Client: My target is NirD, the small subunit of nitrite reductase from Alteromonadales: MNQQWNKICSTDDLVSNSGVCALIEGRQVAIFQLDQIDNNKIVATSNWDPIGQANVMYRGLLGSTKGTDYIASPLYKQRYNLDNGACIDDPLQSLKIHQVKVEQHEVFVKLAR

The starting design is a 63-residue minibinder: MKYKIYTLEEGREKIKKTGNEFAAMRVILSETKKVSYIELSEEDVKKQEEIVKQNPELLKRFQ

A model of the two together, with the target as the first chain:
Amino acid sequence: MNQQWNKICSTDDLVSNSGVCALIEGRQVAIFQLDQIDNNKIVATSNWDPIGQANVMYRGLLGSTKGTDYIASPLYKQRYNLDNGACIDDPLQSLKIHQVKVEQHEVFVKLAR
Amino acid sequence: MKYKIYTLEEGREKIKKTGNEFAAMRVILSETKKVSYIELSEEDVKKQEEIVKQNPELLKRFQ
Repeated sequence: MNQQWNKICSTDDLVSNSGVCALIEGRQVAIFQLDQIDNNKIVATSNWDPIGQANVMYRGLLGSTKGTDYIASPLYKQRYNLDNGACIDDPLQSLKIHQVKVEQHEVFVKLAR
Repeated sequence: MKYKIYTLEEGREKIKKTGNEFAAMRVILSETKKVSYIELSEEDVKKQEEIVKQNPELLKRFQ
């Protein structure tokens, strides 16, 4: 498998409880920091909202319900589970989730297929 | 997908000239590891404008 970890930014470049957007291998990727919501967890998703049909996910609202972290679309408020991408509000829809790791304060992303 | 990429100065100028915060979007480019702007499609611009219309607090730029 020829997928690679892409070094994207410092953790200092992330916005607390919000998203930034990166362009990785031609794809828009939203990177969220769940500062106080879930112990500074960092997650990466596609910026494409499959329900809203627009590259807007980085502007969404982060939250947690019943122990599940989610990102809510800024257009129509549907919530995507950040662990697996499944839409809580419409189980037939999902948001693509990418792999993230942090090493020495650097954020790396590996794109999902 | 290929995007038209602007420097920070070019992107800020495009936003200023159009008066539209969404005429260009700040992104981190993995190839350079630097912040740049990309041009948004007309459809993405419309959707970003819809978001701000629904959430006017975004116009105040809490940064």

How does it sit?

Consultant: The structures and binding effects here may be plausible, but all are predicted, not measured. The binder's second strand pairs with a target strand, its Ile28 and neighbouring Ser30 making backbone hydrogen bonds along target Cys21 and Leu23. On the binder's second helix, Lys47, Glu50 and Ile51 gather around target Leu75, while Asp44 and Gln48 hydrogen-bond to target Asn55.

Client: What does the first trial, E21I/M25D/Q48N, do?

Consultant: Loop residue Glu21 has no lasting contact, second-strand Met25 lies against target Cys21 and Tyr58, and Gln48 bonds to target Asn55 and Arg59. Predicted affinity rises, and this becomes the parent, the design that further mutations build on. Asp25 forms a salt bridge with target Arg59, Asn48 only grazes the target, Ile21 stays clear, and Asp44 loses its hydrogen bonds. The charge pairing may help, but no mutation is tested alone.

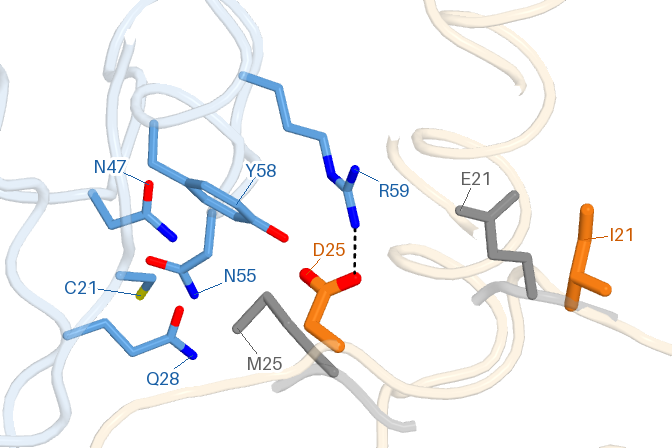
M25D and E21I, with old side chains gray, new ones orange, and target residues, including Cys21, Tyr58 and Arg59, blue. In every panel, a dashed line is a polar contact in that particular model; the text follows the consensus of the predictions, so the two can differ.

Client: And K33Y/F62L?

Consultant: Third-strand Lys33 rests on target Lys7 and Ile8, and third-helix Phe62 on target Arg59. Computed binding goes down. Tyr33 keeps both neighbours, but Leu62 hardly reaches the arginine, so losing the ring there may be the cost.

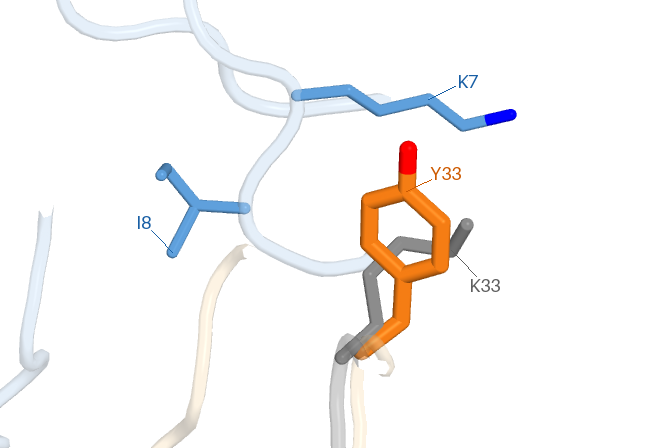
K33Y beside target Lys7 and Ile8.

Client: What about I28F/E50K/I51L?

Consultant: Ile28 nestles among target Ile8, Cys9 and Ala22; Glu50 meets target Leu75; Ile51 covers target Val56, Pro74 and Leu75. Predicted affinity falls sharply. Phe28 trades target Ile8 for Asp13 and Val20, Lys50 bonds to target Tyr76, and Leu51 loses target Val56. Both hydrophobic sites may prefer isoleucine's shape.

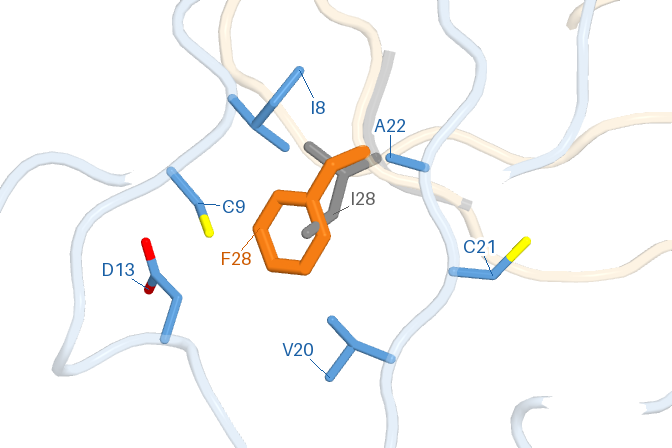
I28F among target Ile8, Cys9, Asp13, Val20 and Ala22.

Client: How does R26M/I51Q fare?

Consultant: Second-strand Arg26 brushes target Cys21 and Tyr58, and Ile51 occupies its hydrophobic patch. The pair is expected to reduce affinity. Met26 grazes only the cysteine, while Gln51 reaches target Arg59 but leaves Val56. A polar amide probably suits that patch less well.

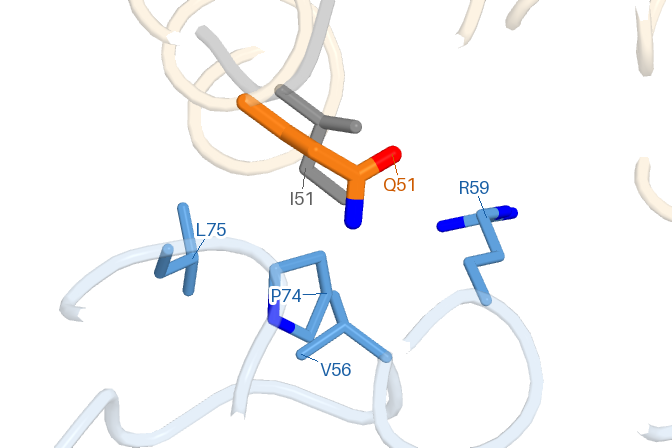
I51Q with target Val56, Arg59, Pro74 and Leu75.

Client: And I5T/K47E?

Consultant: First-strand Ile5 skims target Leu23, while Lys47 bonds to target Gly52's backbone and lies across target Ala54 and Leu75. Computed binding goes far down, and no reliable bound arrangement emerges. Glutamate cannot donate lysine's hydrogen bond, which may contribute.

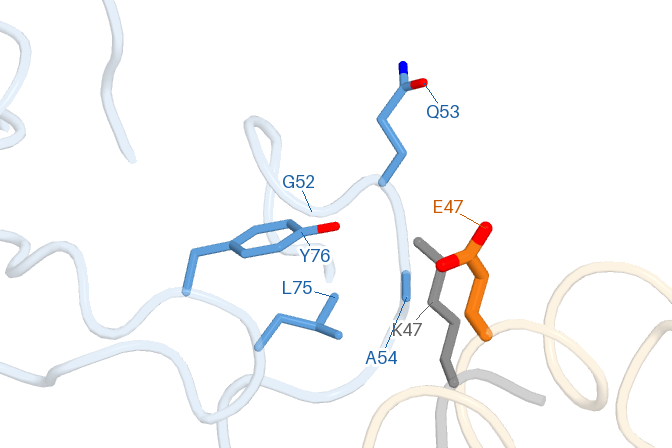
K47E near target Gly52, Ala54 and Leu75.

Client: What happens with K33R/I51F?

Consultant: Lys33 contacts target Lys7 and Ile8, and Ile51 the patch around target Val56. This is expected to be a much weaker binder. Arg33 retains its partners, but Phe51 misses the valine and Glu50 comes off target Leu75, suggesting the ring fits poorly.

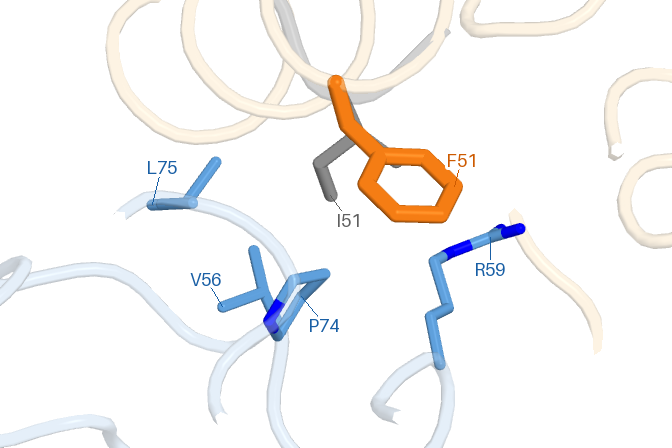
I51F with target Val56, Pro74 and Leu75.

Client: And D44L/F62L?

Consultant: In this parent Asp44 just reaches target Ala54, and Phe62 leans on target Arg59. Predicted affinity falls steeply, leaving the binder's placement uncertain. F62L appeared in a milder loss earlier, so suspicion falls on Leu44, though the aspartate's light contact doesn't explain it.

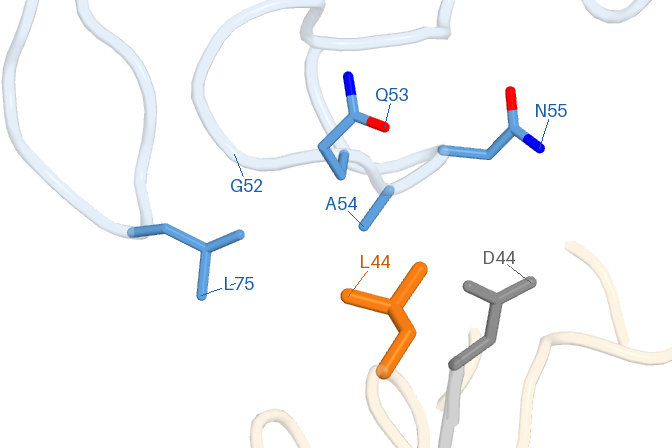
D44L overlaid on the parent's pose, near target Ala54 and Asn55.

Client: What of V27A/D44N/I51A?

Consultant: Second-strand Val27 sits on target Cys21, Asp44 grazes target Ala54, and Ile51 covers its patch. These mutations are expected to reduce affinity greatly. There is no trustworthy structure, but two alanines probably remove useful hydrophobic surface.

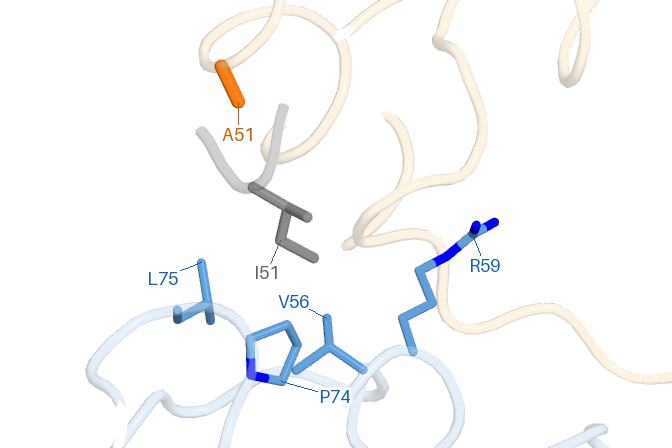
I51A overlaid on the parent's pose, with target Val56, Pro74 and Leu75.

Client: And S30L/I38Y/E50L?

Consultant: Loop residue Ser30 bonds to target Leu23's backbone, third-strand Ile38 brushes target Gln28, and Glu50 touches target Leu75. Computed binding goes down heavily, with the docking unresolved. Losing serine's hydroxyl beside the paired strands is one possible cause.

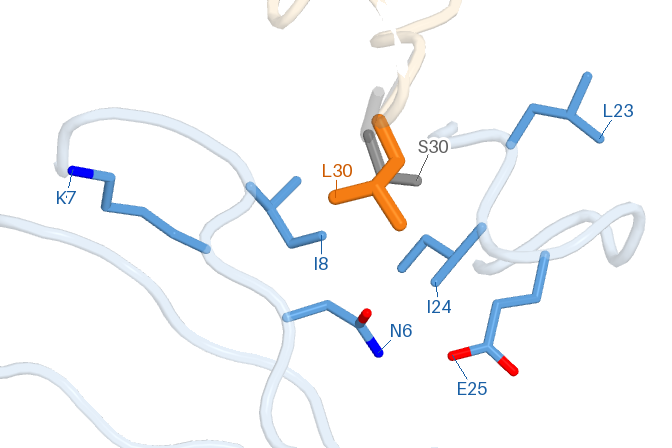
S30L near target Ile8, Leu23 and Ile24.

Client: How about R26V/K33L?

Consultant: Arg26 lightly meets target Cys21 and Tyr58, and Lys33 lies along target Lys7 and Ile8. A far weaker binder is expected, with no dependable placement. Two positive charges disappear, but the parent's contacts offer no clear explanation.

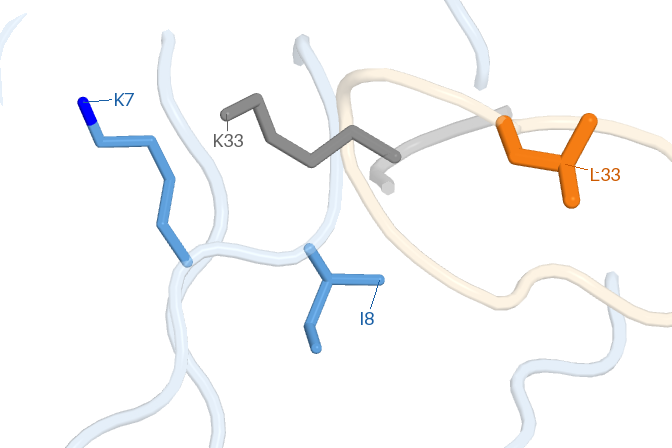
K33L overlaid on the parent's pose, beside target Lys7 and Ile8.

Client: And Y3F/D44S/L58F?

Consultant: First-strand Tyr3 rests on target Leu23 and Gln28. Asp44 skims target Ala54, and third-helix Leu58 skims target Arg59 and Pro74. Predicted affinity falls a long way, and the complex is too uncertain to single out a cause.

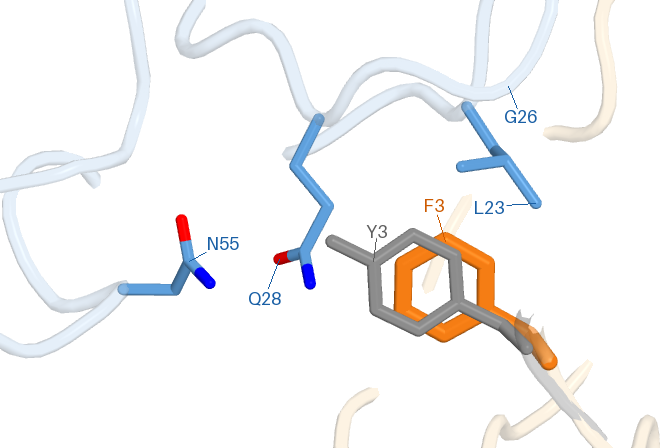
Y3F near target Leu23, Gly26 and Gln28.

Client: What does I28A/S30I do?

Consultant: Both residues make the strand pairing, with Ile28's side chain against target Ile8, Cys9 and Ala22, and Ser30 against target Ile24. Computed binding goes down sharply, without a convincing bound structure. The pairing may depend on the hydrophobic bulk and the hydroxyl that these mutations remove.

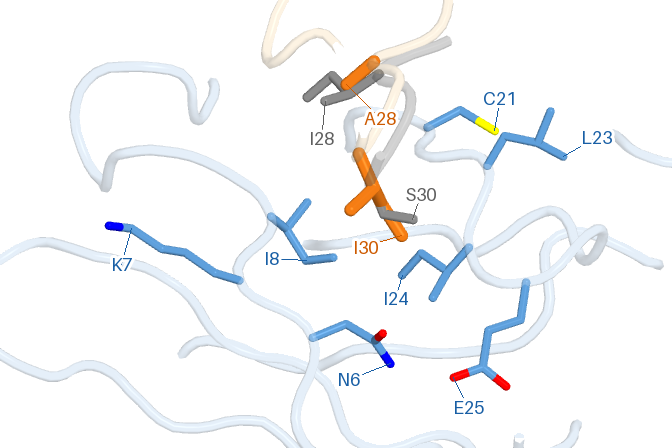
S30I and I28A with target Ile8, Cys21, Leu23 and Ile24.

Client: And K33F/I51L?

Consultant: Lys33 adjoins target Lys7 and Ile8, and Ile51 target Val56, Pro74 and Leu75. The change is expected to reduce affinity substantially. Phe33 keeps its neighbours, but Leu51 again loses the valine and Glu50 leaves target Leu75. Where the side chain branches seems to matter at position 51.

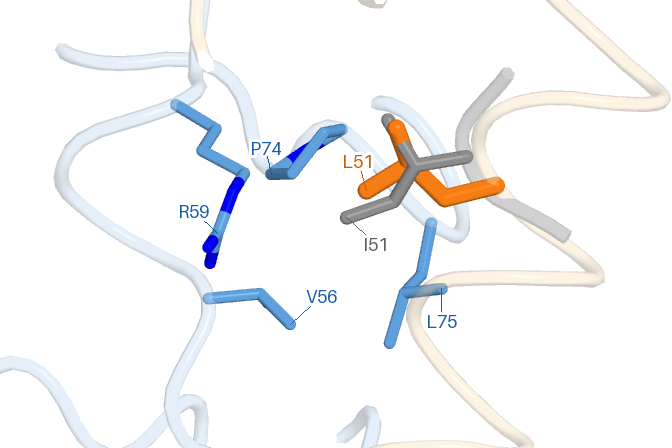
I51L with target Val56, Pro74 and Leu75.

Client: What about L29N/S36Q?

Consultant: Second-strand Leu29 lies on target Leu23, while third-strand Ser36 makes no consistent contact. Computed binding goes up, making this the parent. Asn29 scarcely meets the leucine and Gln36 stays clear, but Val27 now reaches target Ala22 and Leu23, perhaps because the strand settles closer. Asp25 also bonds to target Tyr58, though several losing variants share that bond.

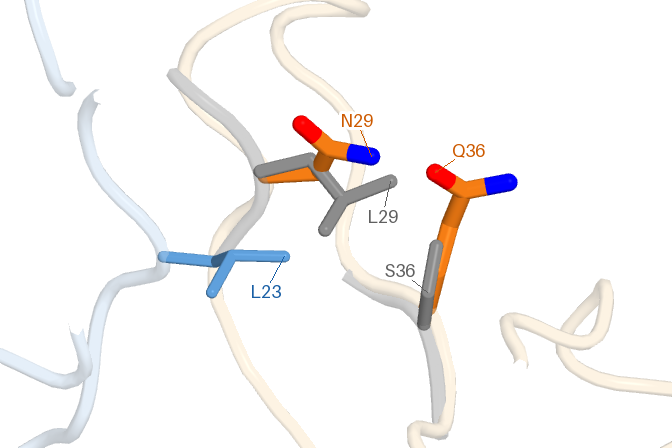
L29N and S36Q with target Leu23.

Client: And N29Q/D44F/R61F?

Consultant: Asn29 grazes target Leu23, and third-helix Arg61 target Ser18. In this parent Asp44 again hydrogen-bonds to target Asn55. Predicted affinity falls greatly, and the binder cannot be placed reliably. A plausible factor is that phenylalanine's ring cannot make aspartate's bonds.

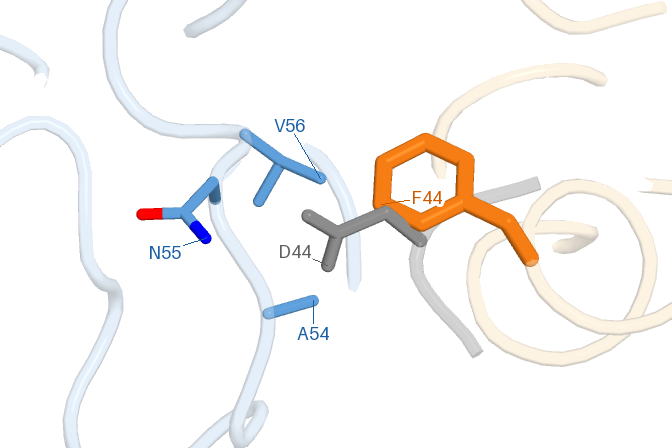
D44F overlaid on the parent's pose, near target Ala54, Asn55 and Val56.

Client: How does M1S/E43H/K47L do?

Consultant: Terminal Met1 brushes target Gly26, and second-helix Glu43 target Gln53; Lys47 bonds to target Gly52. This is expected to be a weaker binder. Ser1 skims target Leu23, and His43 gains a bond to target Gln53's backbone. Leu47 keeps lysine's packing without its hydrogen bond, while Asp44 and Glu50 lose packing contacts. Those losses may outweigh the gain.

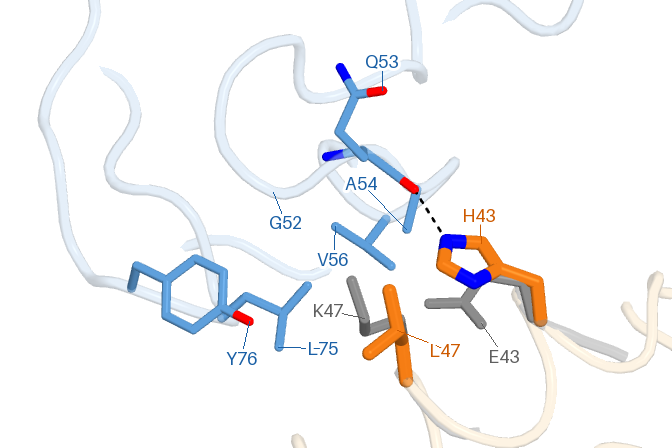
K47L and E43H near target Gly52, Gln53, Ala54 and Leu75.

Client: And A23P/A24L?

Consultant: These binder alanines sit where a loop enters the second strand, and neither holds a target contact. The mutations are expected to enhance affinity and are kept. Neither new residue engages the target, though Met1 gains a backbone bond with target Gly26 and Asn48 loses its packing against target Arg59. Proline might stiffen the loop, but direct contacts don't explain the gain.

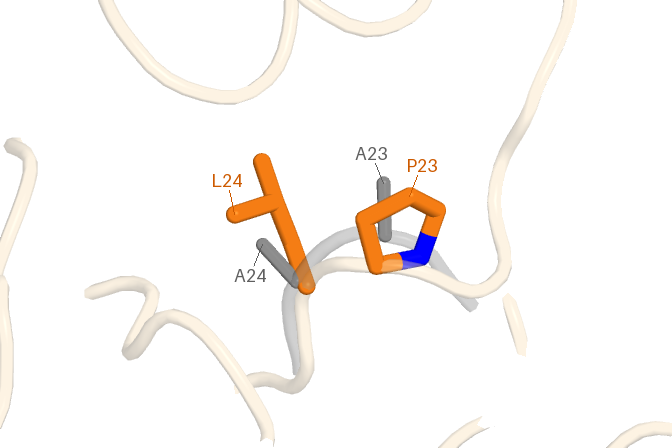
A23P and A24L, with no target residue close enough to draw.

Client: Which design comes out best overall?

Consultant: The one carrying E21I/A23P/A24L/M25D/L29N/S36Q/Q48N, with a confidently modelled interface and predicted affinity far above the start: MKYKIYTLEEGREKIKKTGNIFPLDRVINSETKKVQYIELSEEDVKKNEEIVKQNPELLKRFQ

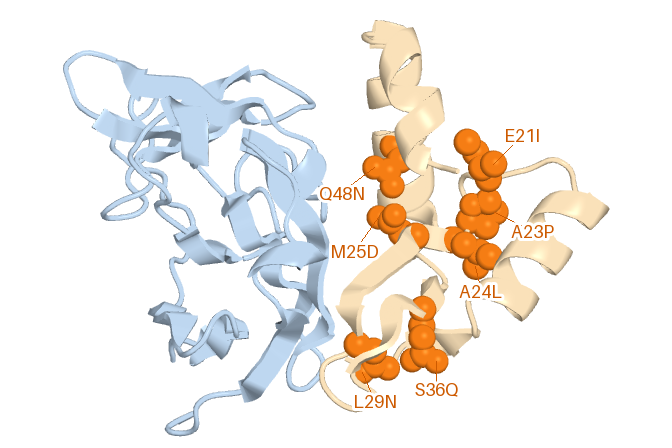
The final complex, with the target pale blue, the binder pale orange, and side chains that differ from the start as orange spheres.

Client: So what does this target want from a binder?

Consultant: Mutations always came in groups, so individual preferences are inferences. The predictions favor a strand paired along target Cys21 to Leu23, with branched hydrophobic Val27 and Ile28, a small hydroxyl at Ser30, and Tyr3 alongside. They favor acidic Asp25 facing target Arg59, with Asn48 and aromatic Phe62 meeting the same arginine. On the second helix, they favor Ile51 against target Val56, Pro74 and Leu75, with Lys47 and Asp44 hydrogen-bonding to target Gly52 and Asn55 respectively.

They argue against reshaping Ile28 or Ile51, or putting hydrophobic residues at binder positions 30, 44 and 47. Every trial replacing Lys33 also loses ground. The predictions favor keeping these anchors and varying nearby positions that make little contact, such as 23, 24 and 36.